Nanobody variants against a bacterial DUF4242 domain-containing protein

The target was a bacterial DUF4242 domain-containing protein: MPKYIIERDIPGAGKLTPTELQGIAQKSCCILHEMGPSIQWLHSYVTGDKVYCIYIADSEQAIRDHAEKGGFPANRIEQITSIIDPTTGD

The starting nanobody, numbered sequentially rather than by an antibody scheme: QVQLVESGGGLVQPGGSLRLSCAASGFSVSNYTMTWVRQAPGKGPEWIATIYKVGLPVYADSTKGRFTISRDNAKNTLYLQMTSLKPEDTALYYCARLSLEKYGYLEPDYRGPGTQVTVSS

In silico complex, binder last:
């Protein structure tokens, strides 16, 4: 399945407490469980006013359907074609 | 028919508190991301707080720590609890429902007429 990065504009995201982040994660997992195996959340990066989510999904539409179910924006959705790190240079 | 009706505004002294209500009909508040916005006379709208469909609240810097957004799904009502009110908080406060538009942005699709909050000695 393709891997995606999703940019979400969430004002004040960087000021969310660990308890608030835990709550979001729990609710996202509930939504993903209801949607079934066609979509999988890997992790997210939370910055000052944005959240960047990394997903595996059958299609971009699955990503948009998850956004609708959660009521979160999905301001930019891009398929990840490759990942590199220091070991790529080996 | 989607409708939003705010109440709970009024005149309050500096340092005071108010709780605004936004009664929704024609939809469930638990199914949508909801927001509060204020507008002072002669100024543009100012975002105050949003509660995402999943229950996460976020706040503008100007009101974080003083205002609390919440909802009661059984009463189908959105709330804004305001404390430590200042004259600068004087404005028309209205709630809005946000929907995910085609390109992934959350945009208002319905709003209420608003309730006036006046903070004055």
């Amino acid at each position: 399945m393709p891997k995606y990065i999703i940019e979400r504009d969430i004002p004040g995201a960087g000021k969310l407490t660990p308890t608030e982040l835990q709550g979001i994660a729990q609710k996202s997992c509930c939504i993903l469980h209801e949607m079934g195996p066609s979509i999988q959340w890997l992790h997210s990066y939370v910055t000052g006013d944005k959240v960047y989510c990394i997903y595996i999904a059958d299609s971009e539409q699955a990503i948009r359907d998850h956004a609708e179910k959660g009521g979160f924006p999905a301001n930019r959705i891009e398929q990840i074609t490759s990942i590199i790190d220091p070991t790529t240079g080996d | 028919q989607v409708q939003l009706v705010e109440s709970g505004g009024g005149l309050v002294q500096p340092g005071g508190s108010l709780r605004l209500s936004c009664a929704a009909s024609g939809f469930s508040v638990s199914n949508y991301t909801m927001t509060w916005v204020r507008q002072a006379p002669g100024k543009g709208p100012e975002w105050i707080a949003t509660i995402y469909k999943v229950g996460l609240p976020v706040y503008a810097d100007s009101t974080k720590g003083r205002f609390t957004i919440s909802r009661d799904n059984a009463k189908n009502t959105l709330y804004l609890q305001m404390t430590s009110l200042k004259p600068e908080d004087t404005a028309l406060y209205y709630c809005a429902r946000l929907s995910l538009e085609k390109y992934g942005y959350l945009e208002p699709d319905y709003r209420g007429p608003g309730t006036q909050v006046t903070v004055s000695s």

All structures were computed, as was every gain, loss or lack of change in binding, and nothing was measured.

The first design carried the CDR2 replacement V58G, which was predicted to weaken affinity greatly relative to the starting nanobody. The valine had only grazed target residues I10, P11 and L16, yet with glycine there the binder could not be placed reliably on the target. Glycine removes the side chain and frees the backbone, so the valine may have mattered for holding this stretch in shape. The starting sequence remained the template, meaning the best design so far, on which the next replacement was made.

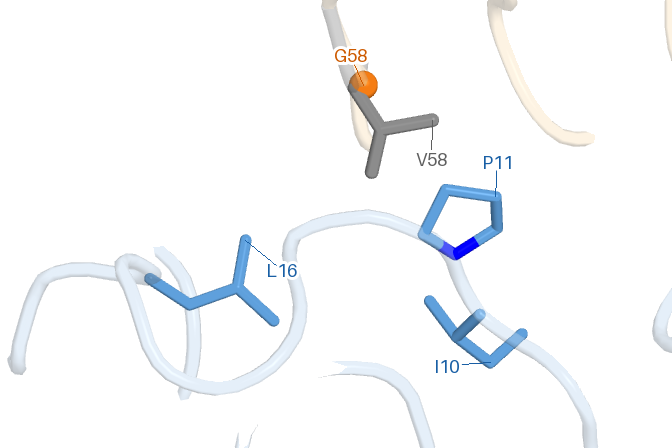
V58G laid onto the template's pose near target I10, P11 and L16, with the old side chain gray, the new residue orange and the target's residues blue. The close-ups each come from a single predicted structure, whose polar contacts are dashed; a bond that most other predictions lack is treated as absent in the text.

With K53N, also in CDR2, the modelled interaction was severely undermined. The lysine had lain against the target's K69, G70 and G71 and formed a hydrogen bond to the backbone of K69. Glycines leave their backbone exposed, and a long, flexible side chain can follow such a surface closely. Asparagine was perhaps too short to do so, although its model was too uncertain to confirm this.

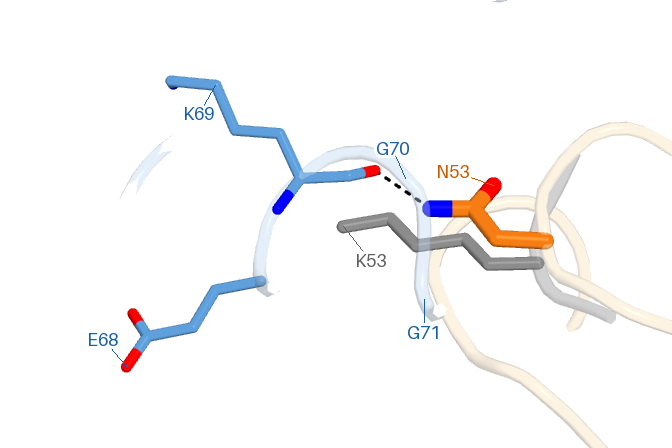
K53N beside target residues E68, K69, G70 and G71.

The binder with Y52L was expected to bind far less avidly than the template. In CDR2, Y52 had rested against target I10 and F72, a hydrophobic pair well suited to an aromatic ring. Leucine kept the hydrophobic character but gave no dependable binding arrangement, which suggested that the ring's size or flat shape mattered too.

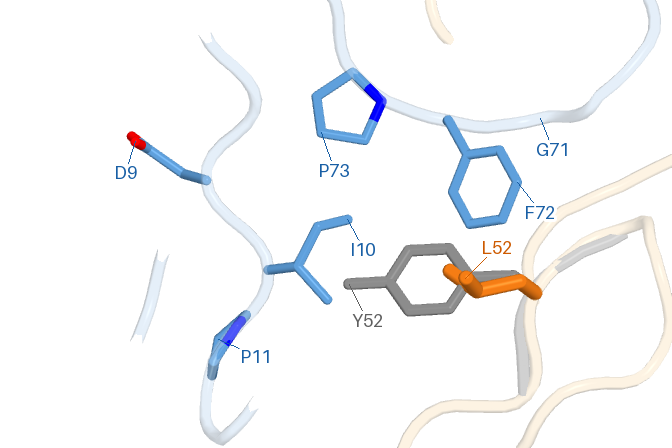
Y52L overlaid on the template's pose, with target I10, P11, F72 and P73.

The CDR2 replacement L56M left the binder about as potent as the template in predicted binding. Leucine had contacted target L16 and I24, and the longer methionine kept both while also reaching I10 and F72. Either hydrophobic side chain apparently suited this patch, and touching more of it brought no clear benefit. The template kept L56.

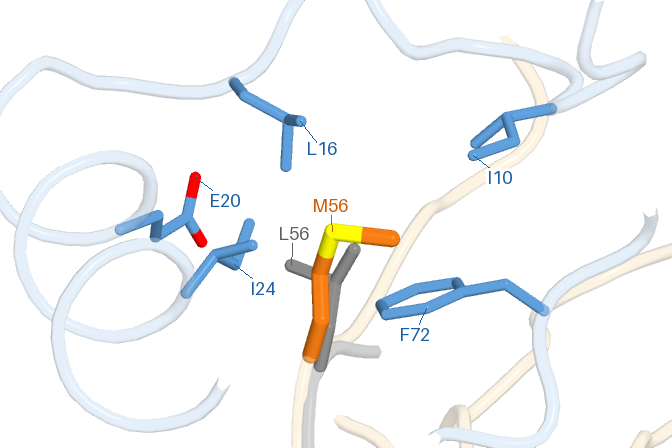
L56M among target residues I10, L16, I24 and F72.

Computed affinity for Y52I was badly compromised. The tyrosine's contacts with target I10 and F72 gave way to a complex that could not be modelled with confidence. Isoleucine branches close to the backbone and, like leucine, probably could not cover the surface that the ring had covered.

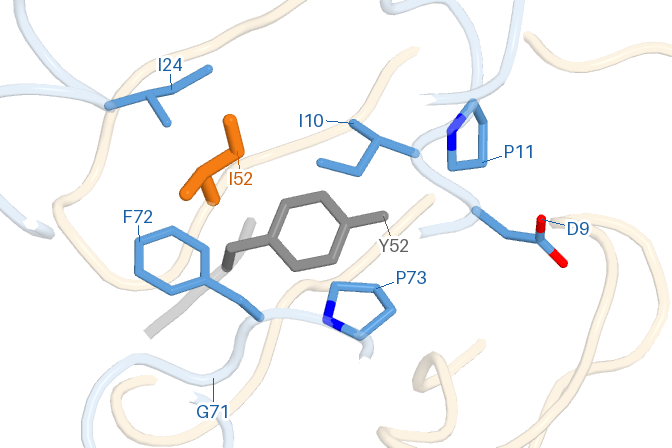
Y52I with target I10, P11, I24 and F72 around it.

Replacement T33K, in CDR1, sharply lowered predicted affinity. The threonine had made a hydrogen bond to the backbone of target G71, whereas the lysine design had no trustworthy placement. A short side chain bonded to the target's backbone implies a close approach, so there may have been little room for one as long as lysine.

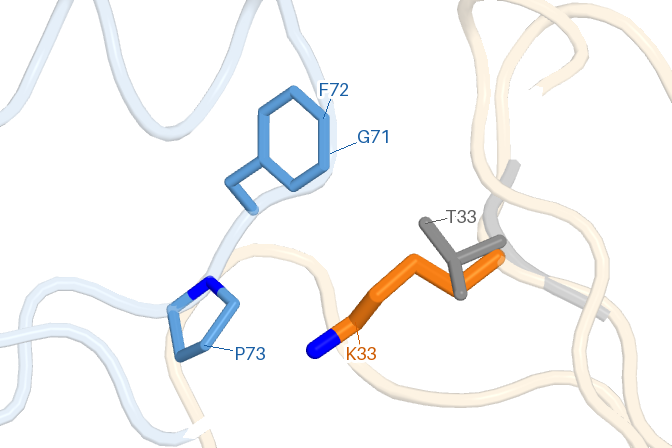
T33K superimposed on the template's pose, next to target G71, F72 and P73.

Due to K53R, the computed interaction was weakened, though less drastically than with asparagine. Arginine preserved the positive charge, but no reliable fit replaced the lysine's contacts along target K69, G70 and G71. Charge alone therefore seemed insufficient, and the broad end of arginine may have suited this surface less well than the slimmer lysine.

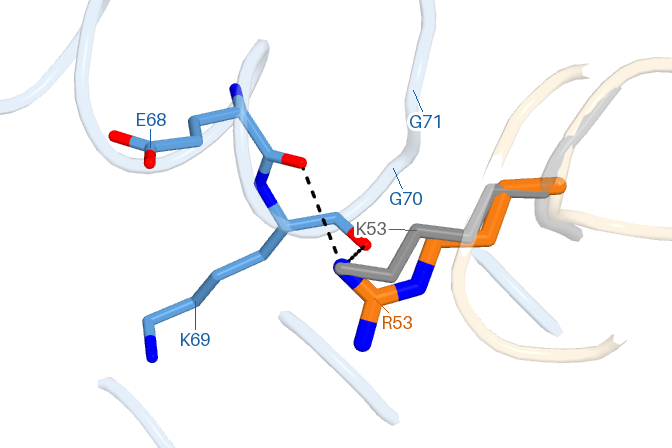
K53R alongside the target stretch from E68 to G71.

A binder carrying T33A was predicted to hold the target much less tightly than the template did. Alanine lacks the hydroxyl that allowed a hydrogen bond to the backbone of target G71, and the design's position on the target was uncertain. Since both a longer and a smaller side chain had fared badly, the site appeared to need threonine's combination of compact size and hydrogen bonding.

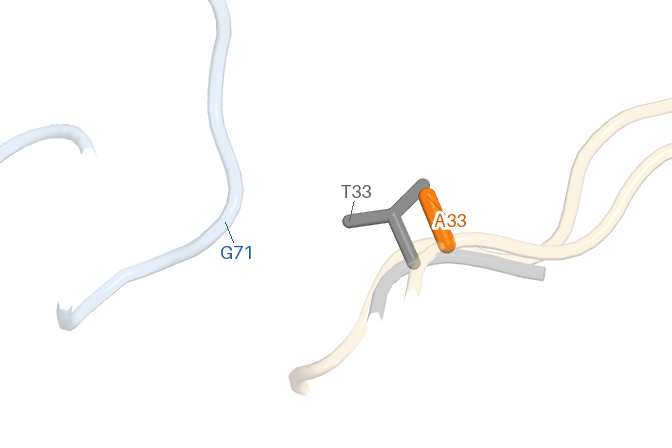
T33A and target residue G71.

Y52N rendered the binder far less potent in modelled binding. A small polar amide took the place of the ring that had leaned on target I10 and F72, and no convincing complex emerged. Asparagine can form hydrogen bonds, as tyrosine can, but it presumably offered these hydrophobic residues too little nonpolar surface.

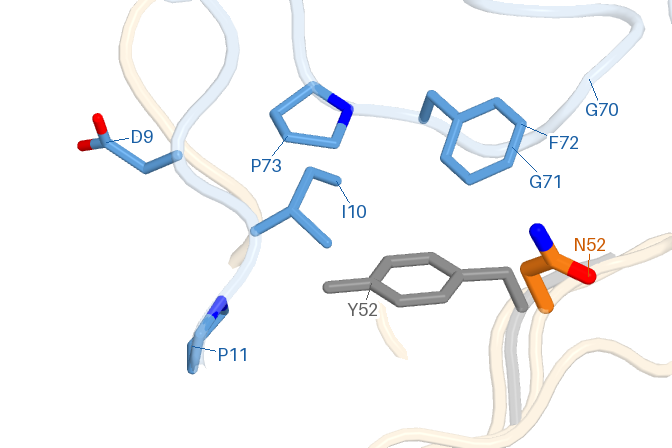
Y52N set onto the template's pose, near target D9, I10, G71 and F72.

Predicted affinity for V58T was improved. Threonine brushed target I10, P11 and L16 just as lightly as valine had, and elsewhere the binder's K53 lost its hydrogen bond to the backbone of target K69, so the contacts did not account for the gain. Threonine does keep valine's branched shape while exchanging a methyl for a hydroxyl, which may have suited a partly exposed position. This design became the template.

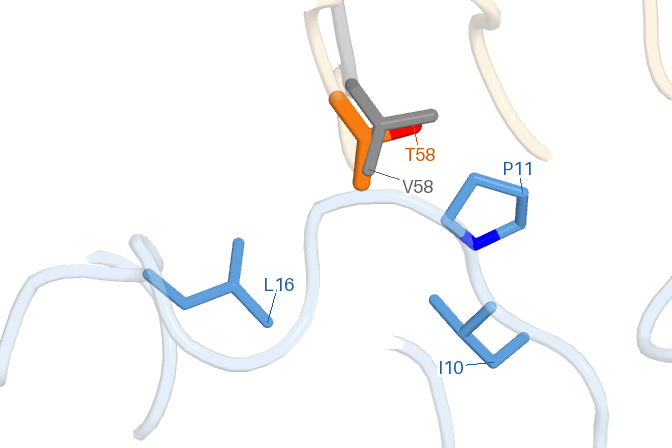
V58T next to target residues I10, P11 and L16.

On the new template, Y52G caused a steep fall in computed affinity. It removed the whole side chain that had met target I10 and F72, and the binder no longer had a well-defined place on the target. Lost hydrophobic contact was the likely cause, possibly compounded by a looser CDR2 backbone.

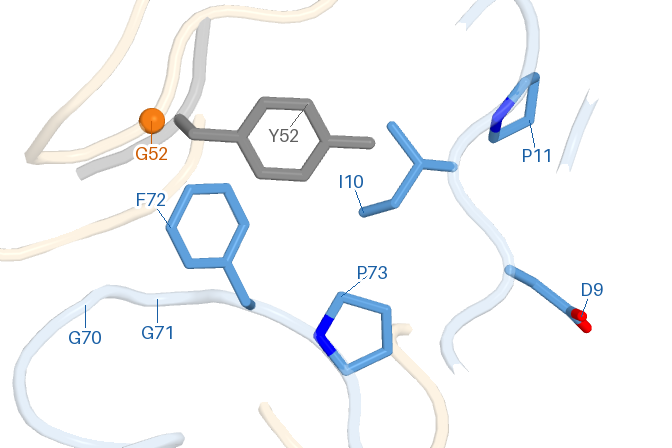
Y52G laid over the template's pose, with target I10, P11, G71 and F72.

With Y103I, in CDR3, the predicted interaction was essentially undisturbed. Tyrosine had made only glancing contact with target R64, A74 and N75, and isoleucine did the same. Unlike the binder's Y52, this tyrosine seemed to sit at the margin of the interface, where its ring was dispensable. The replacement was not carried forward.

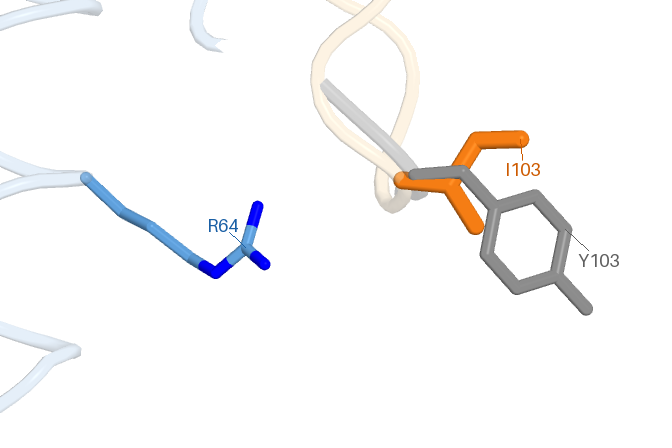
Y103I near target residue R64.

The K53Y binder was expected to bind much less avidly than the template. In that template, the lysine still lay along target K69, G70 and G71, with its hydrogen bond now going to the backbone of target E68. The tyrosine design yielded no credible arrangement. A rigid ring probably could not follow this stretch as lysine's flexible chain did.

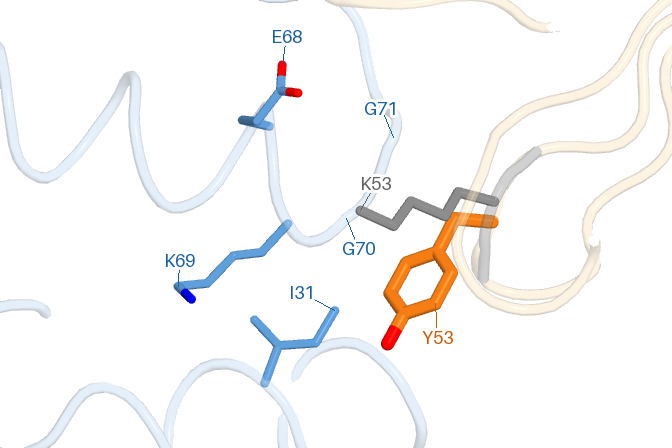
K53Y with target I31 and the segment from E68 to G71.

Y103R made the binder more potent than the template in predicted binding. Arginine skimmed the same target residues as tyrosine, R64, A74 and N75, so the contacts offered no explanation. Nor was there an obvious charge pairing, because the target's R64 is itself positive. Y103R joined V58T in the template.

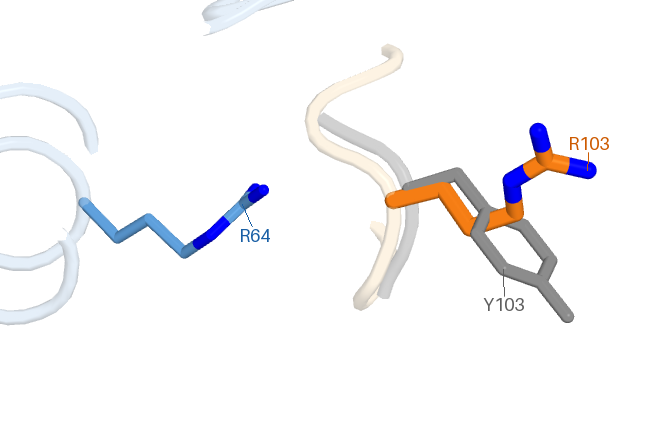
Y103R beside the target's R64.

For Y52M, modelled affinity was heavily compromised. Here the complex could be examined: methionine kept the contact with target F72 but lost the one with I10, and the binder's L56 also lost a contact that it had with F72 in the template. This suggested that tyrosine both spanned I10 and F72 and helped seat the nearby part of CDR2, a role that a flexible hydrophobic chain could not fill.

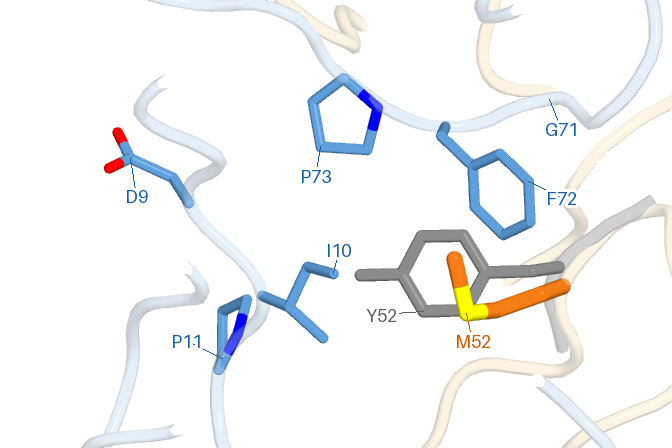
Y52M among target residues I10, P11, F72 and P73.

Replacement R103W strongly reduced predicted affinity. Arginine had been only loosely associated with target R64, A74 and N75, but with tryptophan the binder could not be positioned with any certainty. The bulky double ring may have crowded the target or disturbed CDR3, although the light contacts at this site did not reveal a cause.

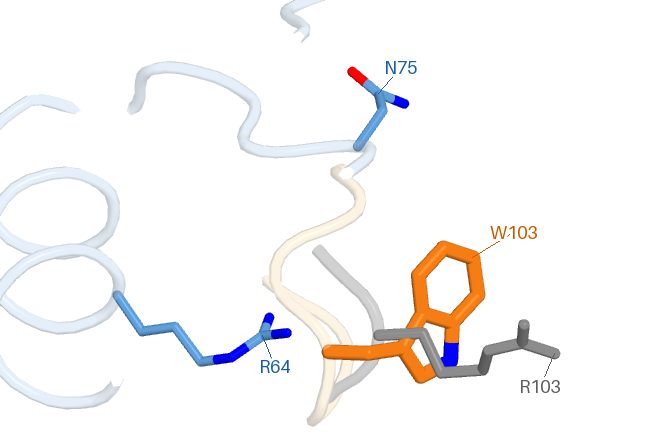
R103W with target residues R64 and N75.

After R103T, the computed interaction was about as strong as before. Threonine made the same faint contacts with target R64, A74 and N75 as arginine had. That a small, neutral residue did about as well argued against a strict need for length or positive charge here. With no clear gain, the template retained R103.

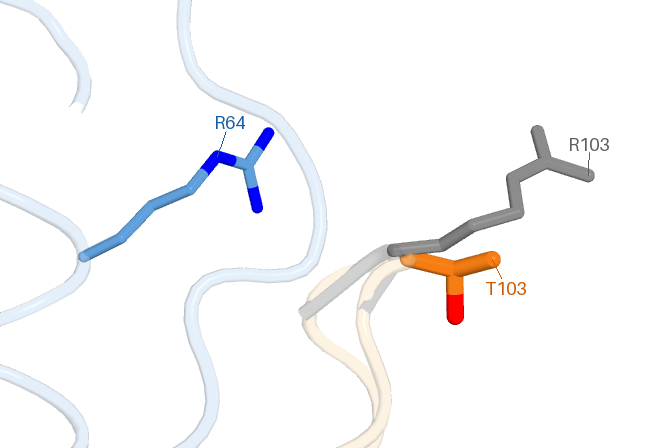
R103T shown with target R64.

The binder with Y105Q, in CDR3, was predicted to bind about as avidly as the template. Tyrosine had sat against target N75, whereas glutamine only just reached it. The ring's contact with this polar residue apparently contributed little, showing that a visible contact need not be an important one. Y105 stayed in place.

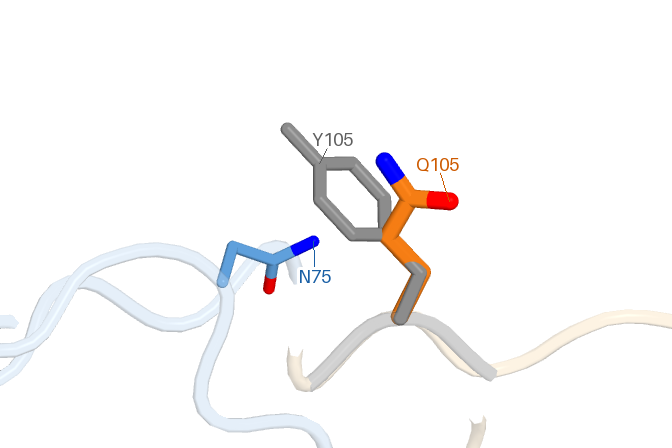
Y105Q next to target residue N75.

P57L, in CDR2, raised the binder's predicted binding potency above that of the template. Proline had lightly touched target L16 and E20, and leucine grazed only L16. Nearby, however, the binder's V54 gained a backbone-to-backbone hydrogen bond with target G70. Proline restricts the backbone, so replacing it may have let CDR2 settle into a better fit, with little direct help from the leucine side chain. The replacement was kept.

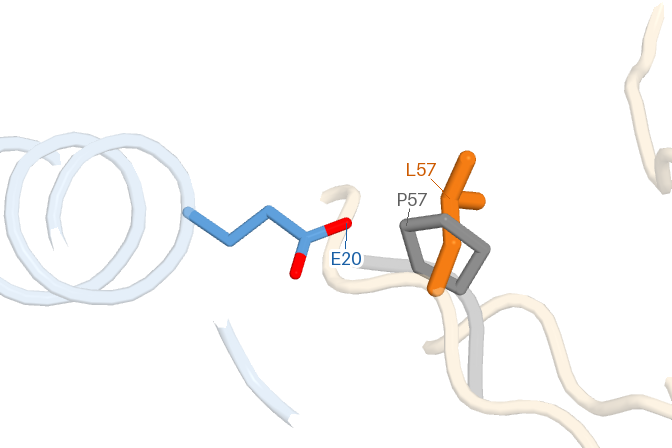
P57L near target residue E20.

The best design overall was P57L/V58T/Y103R, predicted to bind far better than the starting nanobody: QVQLVESGGGLVQPGGSLRLSCAASGFSVSNYTMTWVRQAPGKGPEWIATIYKVGLLTYADSTKGRFTISRDNAKNTLYLQMTSLKPEDTALYYCARLSLEKRGYLEPDYRGPGTQVTVSS

Its interface was modelled with confidence. The binder's T58 now formed a hydrogen bond to the backbone of target P11, which had not been seen when V58T was introduced. Framework residue K64 lay against target K15 and bonded to its backbone, while the starting salt bridge between binder D61 and target K15 was absent. In CDR3, the backbone of K102 formed a hydrogen bond with target R64.

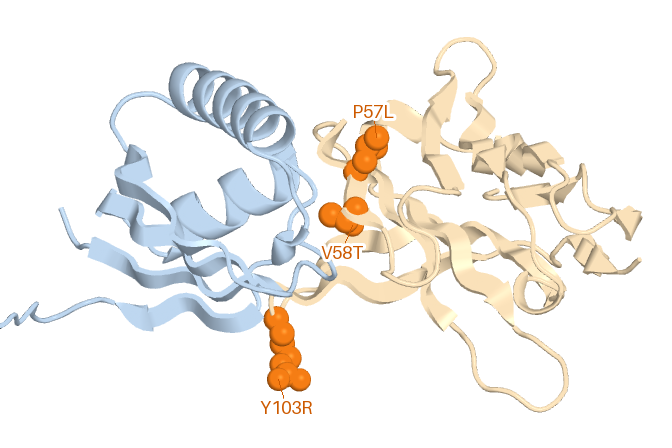
The whole final complex, with the target pale blue, the binder pale orange and the side chains that differ from the start as orange spheres.

Taken together, the predictions favored a binder that covered the target's hydrophobic I10 and F72 and fitted closely along its backbone from K69 to G71. Three binder positions appeared to carry that interface: an aromatic tyrosine at 52 spanning I10 and F72, a slender lysine at 53 lying along the backbone, and a compact threonine at 33 bonding to G71. Every replacement tried at these positions lowered predicted affinity, even the conservative K53R. Next to them, position 56 accepted either leucine or methionine against target L16 and I24. Binder W47, V54, L100, G104 and L106 made contacts in both the starting and final complexes but were never varied.

The predicted gains came from positions that hardly touched the target. The models favored a small, branched, polar threonine at 58, leucine over proline at 57, and arginine at 103, where threonine did about as well. Position 105 tolerated glutamine in place of tyrosine. They disfavored glycine at 58, tryptophan at 103, and giving up the ring at 52, the lysine at 53 or the threonine at 33.